# Exploring the interface of a minibinder for a DUF4375 protein

The starting design is a 64-residue, three-helix minibinder that lays its first helix against a DUF4375 domain-containing protein from Streptomycetaceae.

Target: MSFRGYWVVMPVPVDVVADVAPVFTPLIDAQAAAGREGLERWRHESPGRPDVTELHDLAAPYLLDDHLDVLFGIWGTHEAAGTFLESSCRKGYPAVGLAHALRAERFLALPGWFGHFVLTPQEVRATLPAVQAALDLTPDQRSTVEQRLYDILDEVSEEDAAALLDDLVPVWRRAAATGQGLIGAQAVPC

Starting binder: SEEKEIQLAILRIASKFRKKVRNNKLDYEELKEALEEMIRELLKVYREAEDKEEFIRILKKIIF

Modelled complex:
Amino acid sequence: MSFRGYWVVMPVPVDVVADVAPVFTPLIDAQAAAGREGLERWRHESPGRPDVTELHDLAAPYLLDDHLDVLFGIWGTHEAAGTFLESSCRKGYPAVGLAHALRAERFLALPGWFGHFVLTPQEVRATLPAVQAALDLTPDQRSTVEQRLYDILDEVSEEDAAALLDDLVPVWRRAAATGQGLIGAQAVPC
Amino acid sequence: SEEKEIQLAILRIASKFRKKVRNNKLDYEELKEALEEMIRELLKVYREAEDKEEFIRILKKIIF
């Protein structure tokens, strides 16, 4: 039996952000502080052939492991059809896969820590231009990024790989247009 | 929707089991109890699901 890694990006009302931030934000900030040297090493190596094992450790896909009940509660309460990014991959971590595929230069335009973030509506609006630019790929760049996704997310389907590249900006835009916050989280429930 | 309810129920059950075994400090009886609880909870979701085939599809995606 193998694991399945999840990454969800959830538009939520500002009061949900306020409730969740005291729980998630200290964990994310502590991880970012602890990972500073590893992040700089990954950033330096990323244009070449970065160490994928170190990237998985750096990205901390289990960061919120003790708070998955909070995550599932938000997911169950606030999801409307097609409003979330809901990405998963057997034997893989979708957010880590995106980091590998885009490389540090593009991926670090995303806030938080490797797909873990708690954004107020104001922060969603402030970060949208950079997120759009990071995922604005020419056809040649997209082909390269897709190949890197297949290399690290061995069992990812073409549809799911495309969703990682295509669905994040629309989720960000909708949240910005509707005055919502965003909660991003990796989870490995089993 | 029923699909989402089944998905989150299975995710909660699987997460609970993983949390219990994550430390690798369970003896045989503790592991047995955790597995039995997980199975019992999964079978309850199956019994309550209107679409049994959808339950199996989602279970296979998450667990297998």

Along helix 1, binder L8, L11 and R12 cover an aromatic patch around target F72 and W75, while binder K4, R18 and R22 pair with acidic side chains. The binder's C-terminal backbone hydrogen-bonds to target R4 and R90.

All structures and binding changes here are computed, and none is confirmed by measurement. Each mutant is compared with the parent sequence, meaning the best design so far.

## L8->F

Binder L8, in helix 1, rests against target W75. With phenylalanine here, the mutant is predicted to bind more tightly and becomes the parent sequence. The ring reaches target F72, W75 and G76, probably covering the aromatic patch more fully.

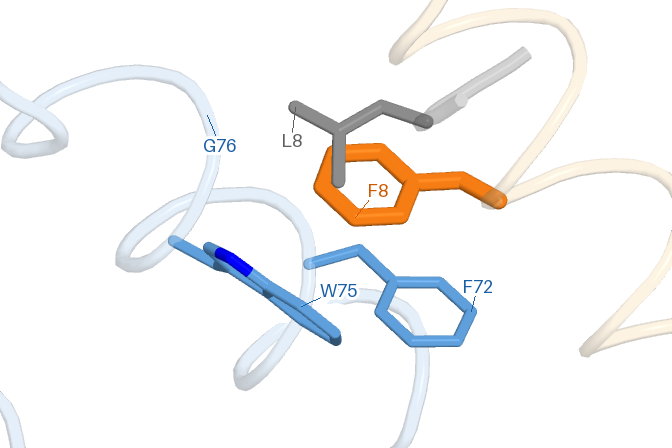
L8->F beside target F72, W75 and G76, with the old side chain gray, the new one orange and target residues blue. In every panel, a dashed line is a polar contact in that particular model; only those that persist from model to model count as bonds in the text.

## S15->Y + K60->Y

Binder S15, in helix 1, grazes target D65 and L68, while K60, in helix 3, brushes target R90. Predicted binding is greatly reduced. Y15 hydrogen-bonds to the target backbone at D65 and L68, Y60 finds no lasting partner, and the binder shifts. Tyrosine may be too bulky at position 15, although neither replacement is isolated.

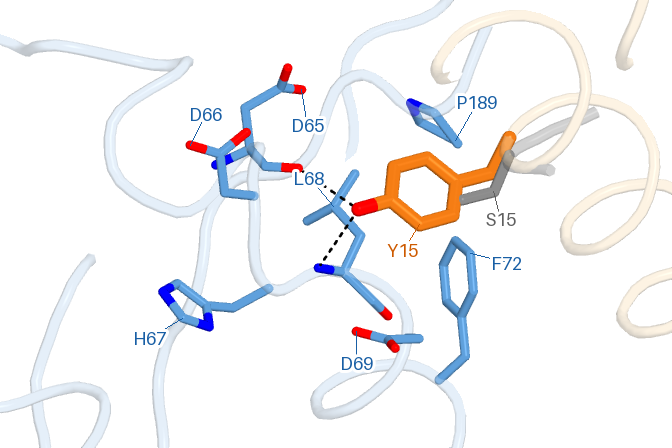
S15->Y near target D65, L68, D69 and F72, with the old binder laid onto the new pose.

## R18->E + R22->F

Further along helix 1, R18 touches target P189 and C190, and R22 touches target Y62. This pair is predicted to impair binding severely. E18 keeps those neighbours and adds target F3, but F22 disengages. Removing two positive charges and adding a negative one near target D65 and D66 is probably unfavorable.

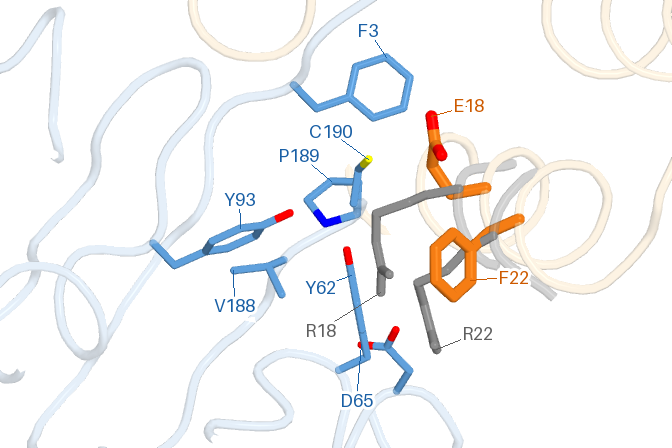
R18->E + R22->F near target F3, Y62, D65, P189 and C190.

## K4->R + R12->V

Binder K4 forms salt bridges with target E79 and E86; binder R12 pairs with target D69 and leans on F72. The mutant is far inferior by the score, and no reliable placement emerges. Valine cannot make a salt bridge, which may explain the loss.

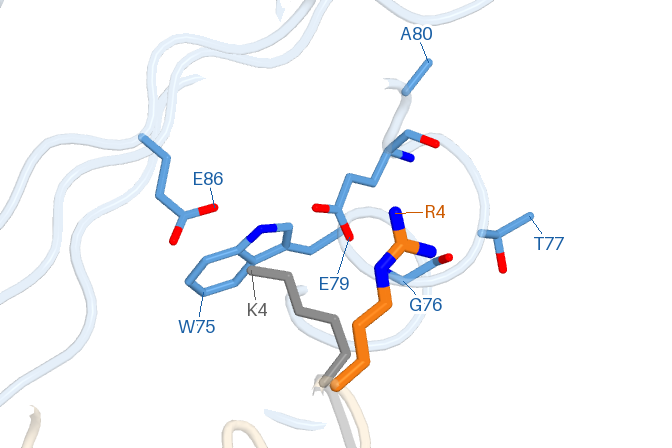
K4->R near target W75, E79 and E86, with the mutant laid onto the earlier pose.

## S15->I

Binder S15 makes only glancing contact with target D65 and L68. Isoleucine is predicted to improve binding and is carried forward. It nestles among target L68, A187, V188 and P189, apparently filling a hydrophobic recess that serine leaves open.

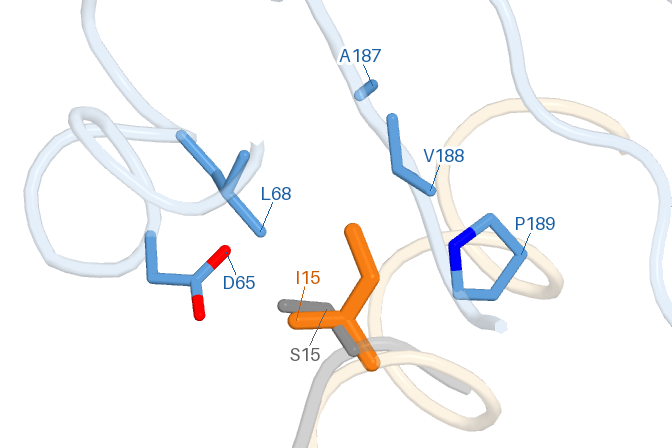
S15->I among target D65, L68, A187, V188 and P189.

## K4->R + R18->T

Binder K4 pairs with target E79 and E86. Binder R18 now touches target Y62 and P189, pairs with D65 and hydrogen-bonds to the V188 backbone. Together the replacements are predicted to be advantageous, and both join the parent sequence.

Binder R4 keeps both salt bridges and adds target W75, while T18 lies against target F3, P189 and C190. Binder R22 takes over the bridge to target D65 and bonds to the C190 backbone. Either replacement could supply the gain, but the result suggests that R12->V caused the earlier loss alongside K4->R.

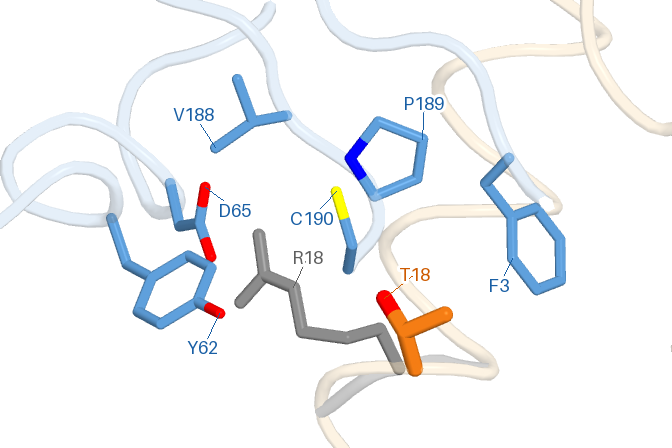
R18->T near target F3, Y62, D65, P189 and C190.

## F8->Y + I15->M

Binder F8 covers target F72, W75 and G76, and I15 occupies the recess by target L68 and P189. This mutant is predicted to bind much more weakly. Its placement is uncertain, so contacts cannot show whether the added hydroxyl or the longer, flexible methionine is responsible.

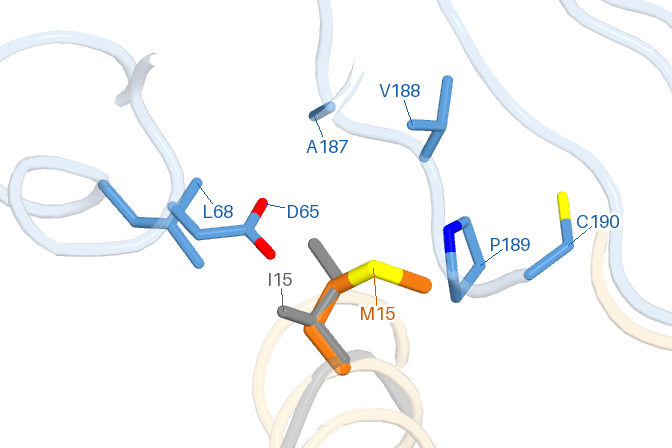
I15->M near target L68, A187, V188 and P189, with the mutant laid onto the earlier pose.

## K61->D + I63->V

In helix 3, the K61 backbone bonds to target R4 and R90. Binder I63 touches target M1 and F3, and its backbone bonds to S2 and R90. Predicted binding is essentially unchanged, and the parent sequence stays. D61 gains a salt bridge with target R4, perhaps offsetting lost hydrogen bonds to target S2 and R90.

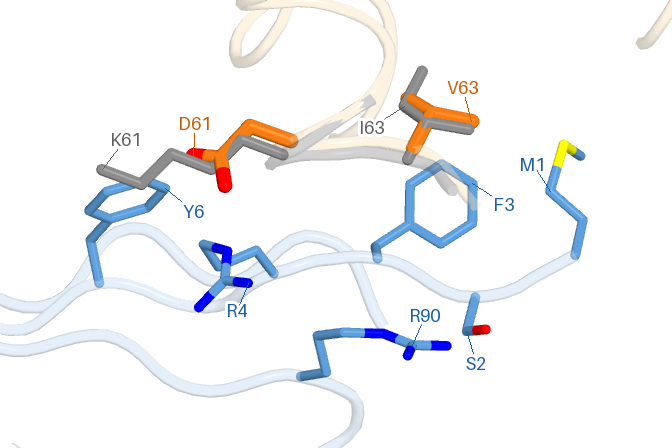
K61->D + I63->V beside target M1, S2, F3, R4 and R90.

## R4->M

Binder R4 lies against target W75 and pairs with E79 and E86. With methionine, predicted binding is reduced. The W75 contact survives but both salt bridges vanish, suggesting that positive charge matters here.

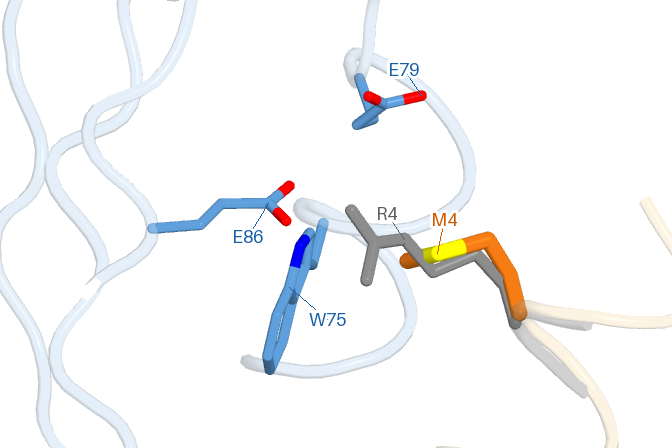
Binder R4->M beside target W75, E79 and E86.

## R22->N + I62->K

Binder R22 engages target Y62, D65 and C190, while I62, in helix 3, pairs backbone to backbone with target R4. The combination is predicted to be very damaging, and yields no dependable binding arrangement. Short, neutral asparagine cannot replace the salt bridge, and lysine might repel target R4; either could contribute.

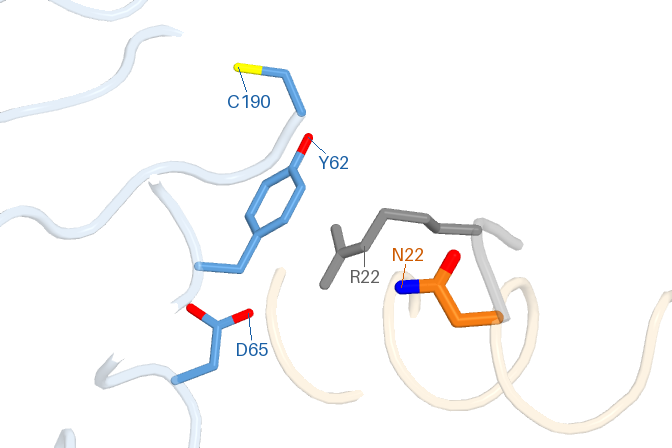
R22->N near target Y62, D65 and C190, with the mutant laid onto the earlier pose.

## L35->K

Binder L35, in helix 2, scarcely reaches target M1. Lysine is predicted to be tolerated, without a gain, and is not retained. It makes no persistent target contact, consistent with a peripheral position.

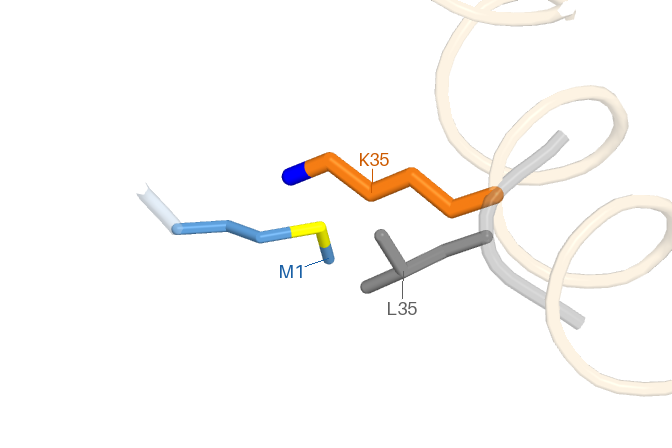
L35->K near target M1.

## I62->Y

Binder I62 meets target R4 through a backbone hydrogen bond. Tyrosine makes the design far inferior by the score. Yet it keeps that bond and adds packing against target R4 and Y6. Some contacts disappear elsewhere, including binder R22's bond to target C190, but they do not clearly explain so large a loss.

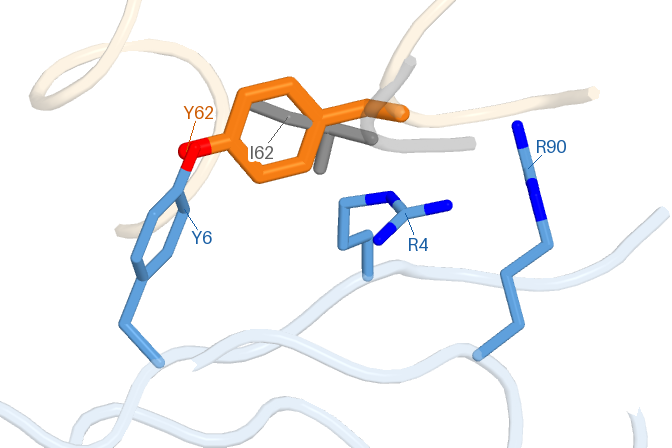
I62->Y beside target R4, Y6 and R90.

## I15->L

Binder I15 contacts target D65, L68, A187, V188 and P189. Its isomer leucine is predicted to impair binding greatly. L15 misses target A187 and V188, and binder T18 loses target F3. The recess seems to select for isoleucine's shape, with its branch next to the backbone, beyond hydrophobicity alone.

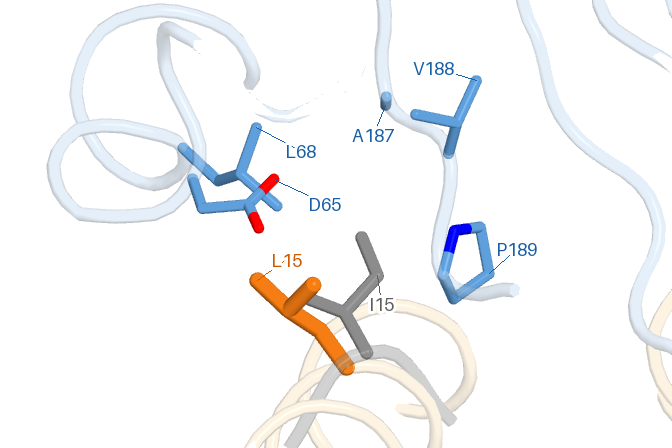
I15->L among target D65, L68, A187, V188 and P189.

## L35->K + K61->D

Binder L35 skims target M1, and the binder's K61 backbone bonds to target R4 and R90. Predicted binding stays about level, so neither replacement is kept. K35 has no stable partner, while D61 again forms a salt bridge with target R4, which apparently adds little.

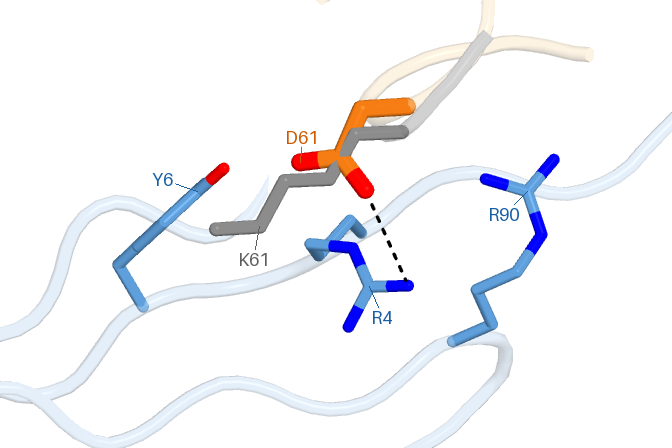
K61->D beside target R4, Y6 and R90.

## A14->N

Binder A14, in helix 1, sits against target F3 and P189. The asparagine mutant is predicted to bind far more weakly. Both N14 and binder F17 lack contact with target F3, and I15 loses target A187. A larger, polar side chain probably disrupts this close packing.

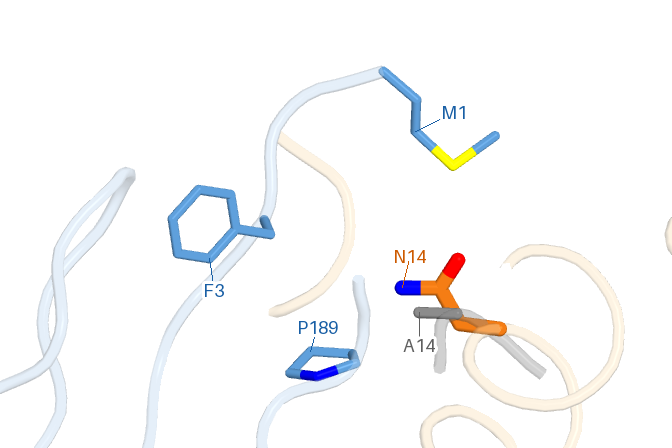
A14->N beside target M1, F3 and P189.

## R4->N + M38->F

Binder R4 engages target W75, E79 and E86, and M38, in helix 2, touches target M1. By the score, this mutant is inferior. N4 loses both salt bridges, while F38 moves onto target F3. The lost charge is a plausible cause, as with R4->M, though F38 may contribute.

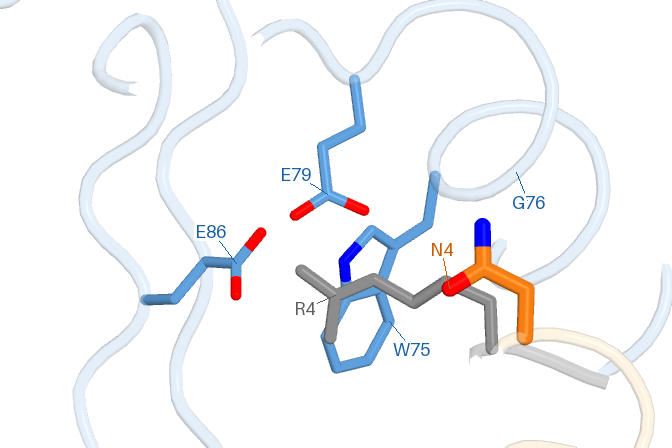
Binder R4->N near target W75, G76, E79 and E86.

## The resulting design

The best design carries K4->R + L8->F + S15->I + R18->T and is predicted to bind much more tightly than the start.

Final binder: SEEREIQFAILRIAIKFTKKVRNNKLDYEELKEALEEMIRELLKVYREAEDKEEFIRILKKIIF

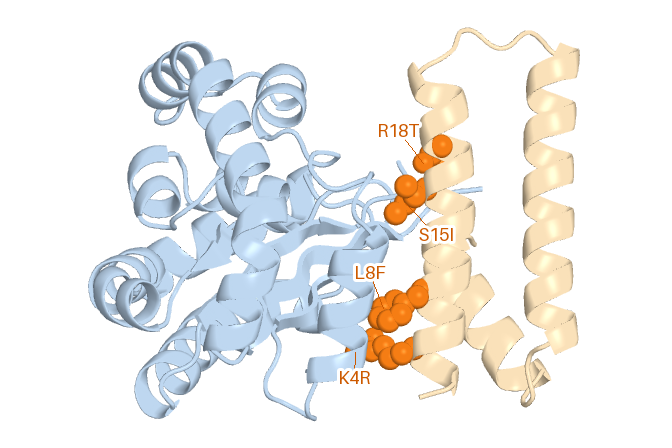
The final complex, with the target pale blue, the binder pale orange and side chains that differ from the start as orange spheres.

## What this target wants from a binder

The predictions favor a closely fitted hydrophobic centre on helix 1: F8 and L11 on the target's aromatic patch, a small A14 against target F3 and P189, and isoleucine at position 15. Binder T18 fits alongside, although its benefit is seen only together with K4->R.

Around that centre, they favor long, positive side chains: binder R4 for target E79 and E86, binder R12 for target D69, and binder R22 for target D65. The evidence for the last two comes from paired replacements. The binder's C-terminal backbone supplies further hydrogen bonds to target S2, R4 and R90, and binder positions 35, 61 and 63 tolerate the changes tried.

In the binder, the predictions argue against removing those positive charges, placing a larger polar residue at position 14, or putting tyrosine at position 62. At position 15, even a change as conservative as leucine is expected to be costly.